# Tuning a nanobody against a WxL domain protein

The target is a WxL domain-containing protein from Actinomycetes, possibly just one domain of it. Every structure and effect on binding here is a computed guess, presumably reasonable but never measured.

Target: MHETSIAHDAGSVFADLPSKDGFTWRPHALVEKWDQEQVDWVARRTGVLVPSGDLLAAHVAPYDVAEAAGNLLTTAGLNRLTSLLIGAGGQALTNTSARLGVGNSTTAAAVGQTDLQASAGSANRQFKVMDATYPQQSNGVVTAKSTFATGEANFAWQEWCLDIGTPTVADGTTVNAVMLNRKVESLGTKVSGAWALTVTITIA

Starting nanobody: DVQLVESGGGLVQPGGSLRLSCAASESIEFFLALAWYRQGPGEQRELVAVIVIGDKKYYADSVKGRFTISRDNAKNMVYLLMSNLRPEDTAVYYCNRRSREPWGQGTQVTVSS

Numbering is sequential along each chain, with no antibody scheme applied.

The nanobody sits mainly against target strands around H28–E32 and D64–E67. In CDR1, L32 nestles among target H28, A29, L30, E67 and T200. In CDR2, V50 and V52 cover target V65 and L30, while Y58 reaches target E32. Framework Y37 and L47 meet target D64, and CDR3 faces the target's acidic D64, E67 and E185.

Mutations are always in the binder. Each trial modifies the incumbent, the best design so far, and is compared with it.

## Trial 1: F31R+I53H

In CDR1, F31 grazes target H28 and E67; in CDR2, I53 grazes target L30 and T200. After F31R+I53H, the binder is predicted to lose much affinity. No reliable pose emerges. Both hydrophobic side chains become polar, but their effects cannot be separated.

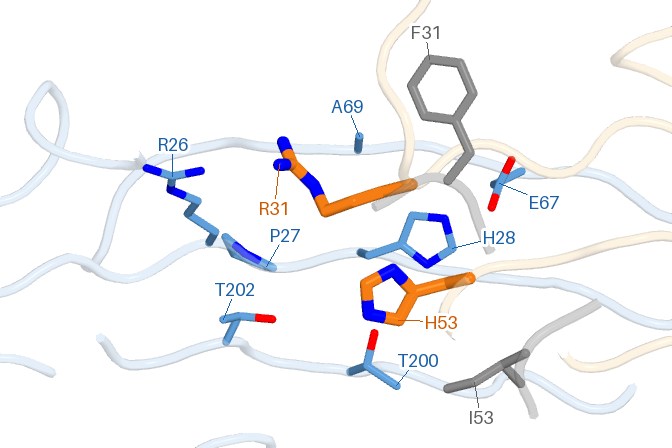
F31R+I53H near target H28, E67 and T200, with old side chains gray, new ones orange and target residues blue. Dashes in these pictures mark polar contacts in a single prediction; the text counts only contacts that most of the models share.

## Trial 2: F31H+K56Q

F31 changes again, alongside CDR2's K56, which brushes target A57. The computed guess is that the pair greatly weakens binding. The binder cannot be placed confidently, and either mutation could be responsible.

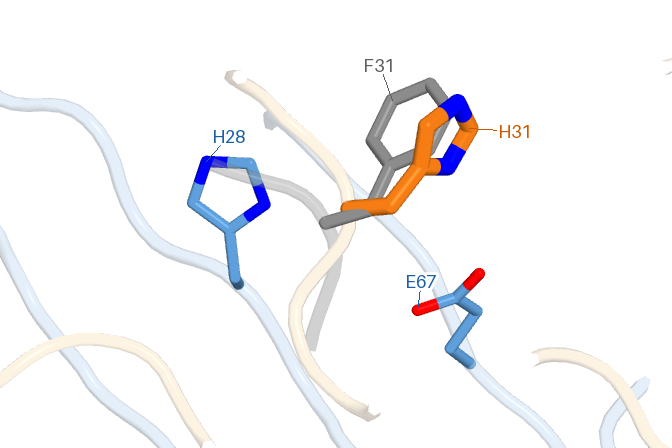
F31H with target H28 and E67.

## Trial 3: K56R

K56, at the fringe of target A57, keeps its charge but gains reach. Assessed computationally, K56R performs about like the incumbent and is not kept. Arginine forms a salt bridge with target E32 but approaches the positive target K145, and binder Y58 stops packing against that glutamate. Gain and costs may cancel.

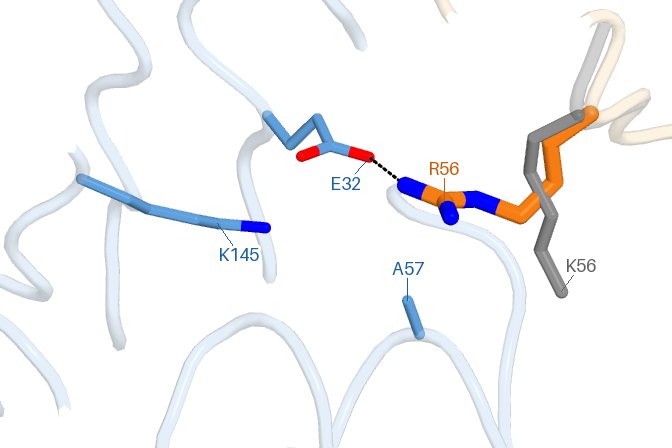
K56R with target E32, A57 and K145.

## Trial 4: L32V+A33L

Binder L32 lies across target H28–L30, E67 and T200, and A33 rests on target E67. After both mutations, predicted affinity falls steeply. No convincing pose remains. Valine may be too short, or leucine too bulky for alanine's place.

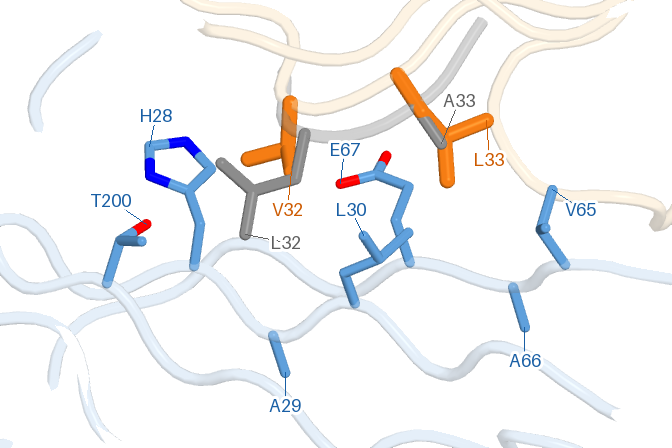
L32V+A33L with target H28–L30, V65–E67 and T200.

## Trial 5: R98K+S99F

In CDR3, R98 forms a salt bridge with target E185, and S99 hydrogen-bonds to target D64. The expectation is that the pair weakens binding severely. The pose becomes uncertain. Phenylalanine cannot supply serine's side-chain hydrogen bond, though lysine may share the blame.

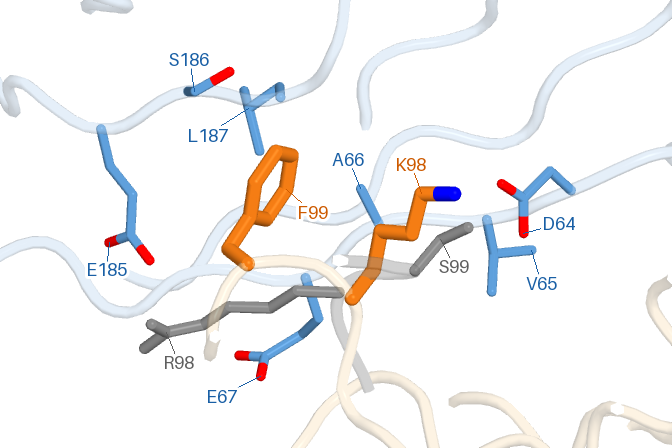
R98K+S99F laid onto the earlier design's pose, with target D64–E67 and E185–L187.

## Trial 6: F30G+R100T

CDR1's F30 lies against target R26 and H28, hydrogen-bonding to the latter through its backbone; CDR3's R100 pairs with target E185. In the modelling, this variant outperforms the incumbent and replaces it.

G30 keeps the backbone bond, while T100 has no stable partner. Binder F31 now packs against target H28, and R98 against target A66. Smaller side chains may let the loops settle, but neither mutation can be credited alone.

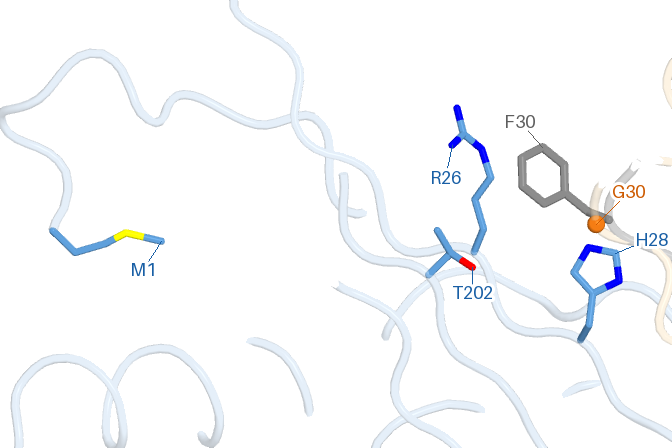
F30G with target R26 and H28.

## Trial 7: F31S

F31 now rests on target H28. After F31S, the binder is predicted to show a large loss of affinity. Serine only skims target E67, and binder A33 and R97 both stop packing there. The phenyl ring may therefore support its neighbours.

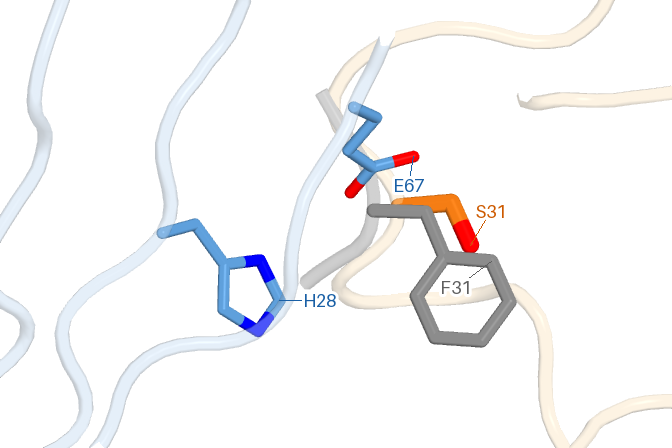
F31S with target H28 and E67.

## Trial 8: F31Y+R97Y

F31 touches target H28, while CDR3's R97 holds target E67 through packing, a salt bridge and a backbone hydrogen bond. The prediction is that two tyrosines greatly weaken binding. No trustworthy pose results. Losing the charge opposite E67 is a plausible cause, but it is not tested alone.

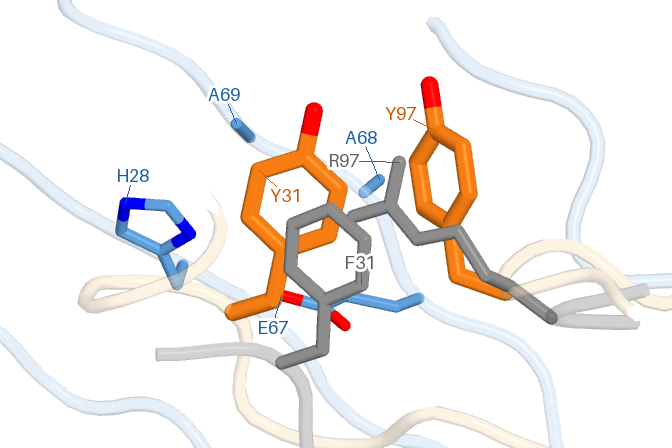
F31Y+R97Y with target H28 and E67–A69.

## Trial 9: E101S

E101, in CDR3, has no lasting target contact. Assessed by computation, E101S beats the incumbent and is carried forward.

Serine has no partner either, but binder T100 now packs against target S186 and hydrogen-bonds to its backbone, while K56 leaves target A57. Removing a negative charge may help CDR3 approach this acidic surface.

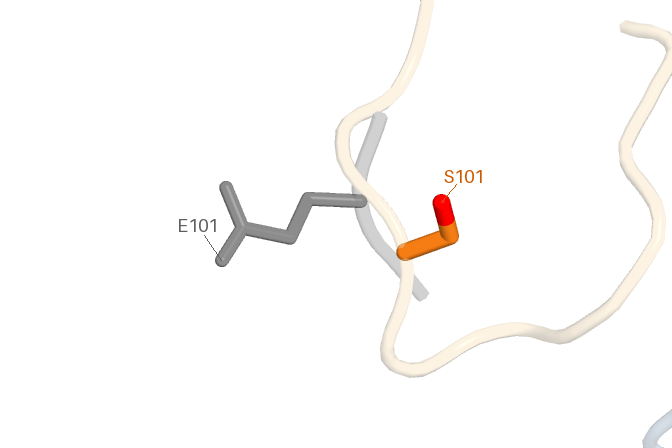
E101S, with no target residue close enough to draw.

## Trial 10: R98Y

R98 packs against target A66 and E185, forms a salt bridge with the latter and hydrogen-bonds to target E67's backbone. After R98Y, expected affinity drops far below the incumbent's. With no dependable pose, one can only suspect that a rigid ring fits poorly here.

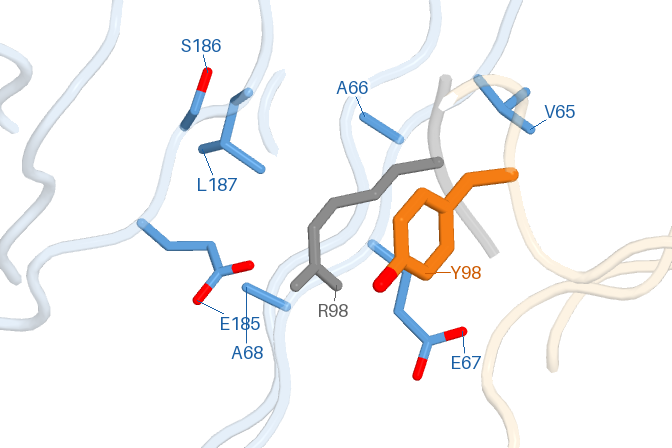
R98Y with target V65–A68 and E185–L187.

## Trial 11: S99N

S99 hydrogen-bonds to target D64. The computed guess is that S99N sharply weakens binding. Asparagine keeps that bond and adds packing, and binder R98 gains contact with target E67. However, binder T100 loses target S186, and F31 loses target E67. The larger side chain probably displaces the loop.

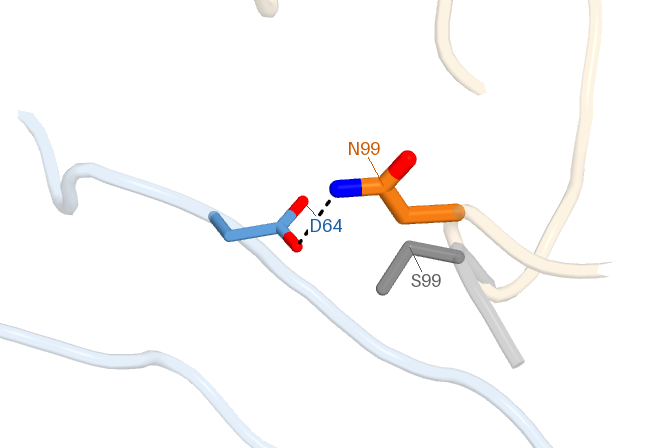
S99N with target D64.

## Trial 12: Y58H

Y58 hydrogen-bonds to target E32 and packs against it and target A57, A61 and P62. As modelled, Y58H badly underperforms the incumbent. Histidine retains only the two alanines, suggesting that tyrosine's length and hydroxyl are needed to span this patch.

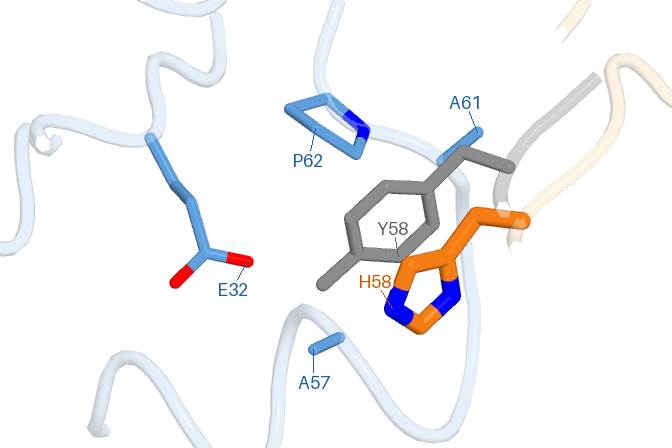
Y58H with target E32, A57, A61 and P62.

## Trial 13: F31K+L32I

F31 leans on target E67. Binder L32 covers target H28–L30, E67 and T200, with a backbone hydrogen bond to E67. After both mutations, predicted affinity is far lower. No clear pose survives, so losing the ring cannot be separated from changing leucine's branching.

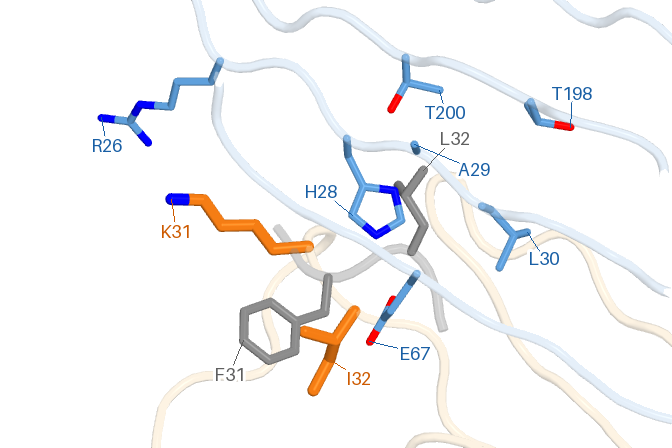
F31K+L32I with target H28–L30, E67 and T200.

## Trial 14: R98G

R98 still engages target A66, E185 and the backbone of E67. The prediction is that R98G strengthens binding, and it becomes the incumbent.

Glycine hardly meets target V65 and A66, but the interface rearranges. Binder S99 gains a backbone-to-backbone hydrogen bond with target V65, and I53 packs against target L30 and T198. In exchange, binder F31 loosens from target E67, L32 leaves target T200, and R97 loses its backbone bond to target E67. Glycine's small size and flexibility may permit a fit worth more than the salt bridge, which would also square with tyrosine's poor showing.

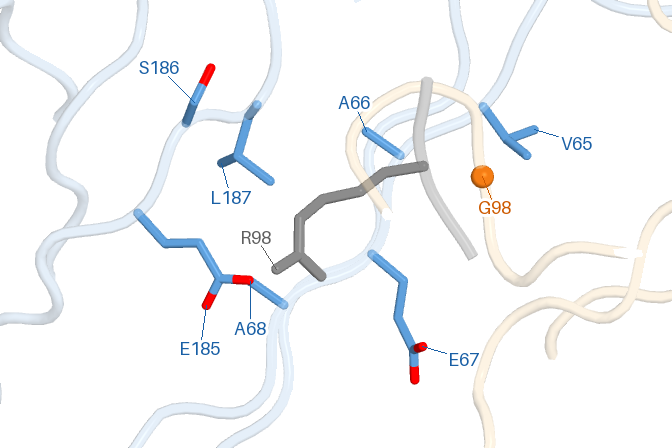
R98G with target V65–A68 and E185–L187.

## Trial 15: F31K

F31 now only brushes target E67. Assessed computationally, F31K falls far short of the incumbent. No credible pose appears, despite the chance to pair opposite charges. So slight a contact does not explain the loss; phenylalanine may help shape CDR1.

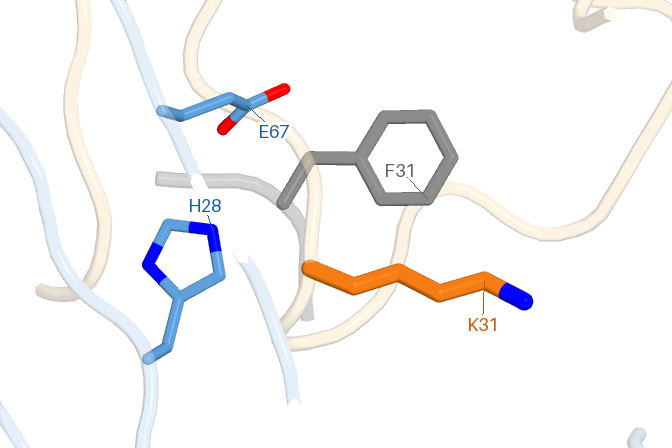
F31K with target H28 and E67.

## Trial 16: G30Y

G30 hydrogen-bonds to target H28 through its backbone. After G30Y, the binder is predicted to roughly match the incumbent, which stays. Tyrosine only skirts target R26, H28 and E67, and the backbone bond is absent. This position seems to tolerate very different sizes.

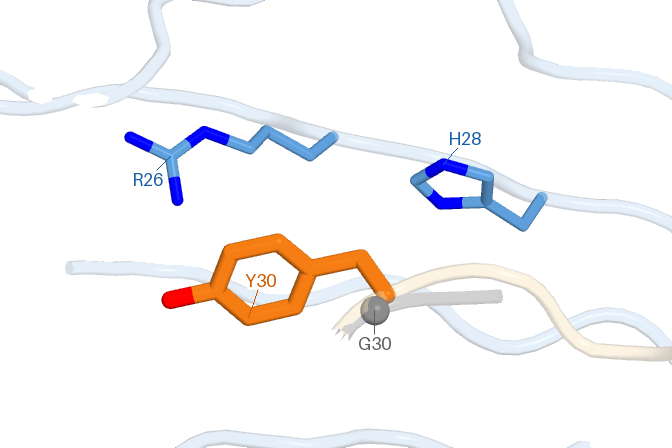
G30Y with target R26 and H28.

## The final design

The best design carries F30G+R98G+R100T+E101S. It is predicted to bind far better than the start, with a confidently modelled interface.

Final nanobody: DVQLVESGGGLVQPGGSLRLSCAASESIEGFLALAWYRQGPGEQRELVAVIVIGDKKYYADSVKGRFTISRDNAKNMVYLLMSNLRPEDTAVYYCNRGSTSPWGQGTQVTVSS

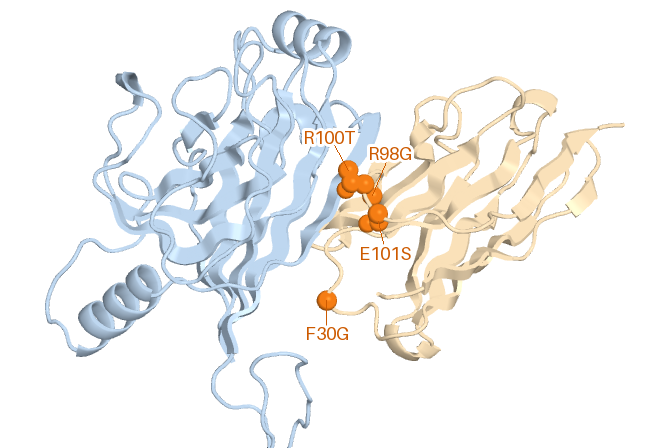
The final complex, with the target pale blue, the binder pale orange and side chains that differ from the start as orange spheres.

## What this target wants

The predictions favor hydrophobic cover for the target's strands: binder L32 over H28–L30, V52 and I53 on L30, V50 on V65, and L47 on Y63 and D64. They favor polar partners for its acids: binder Y58 for E32, Y37 and S99 for D64, and R97 for E67. Of these binder positions, only 58 and 99 are changed alone, and both prefer the original residue.

Beyond R97, the predictions favor a small, uncharged CDR3, with G98, S99, T100 and S101 apparently letting the loop reach target V65, S186 and L187. Salt bridges to target E185 are dispensable, and binder positions 30 and 56 allow some latitude.

The changes to avoid, by these predictions, are a ring at binder position 98, a larger side chain at 99, a shorter one at 58, and replacement of F31. That phenylalanine makes little contact, yet every variant lacking it fares far worse.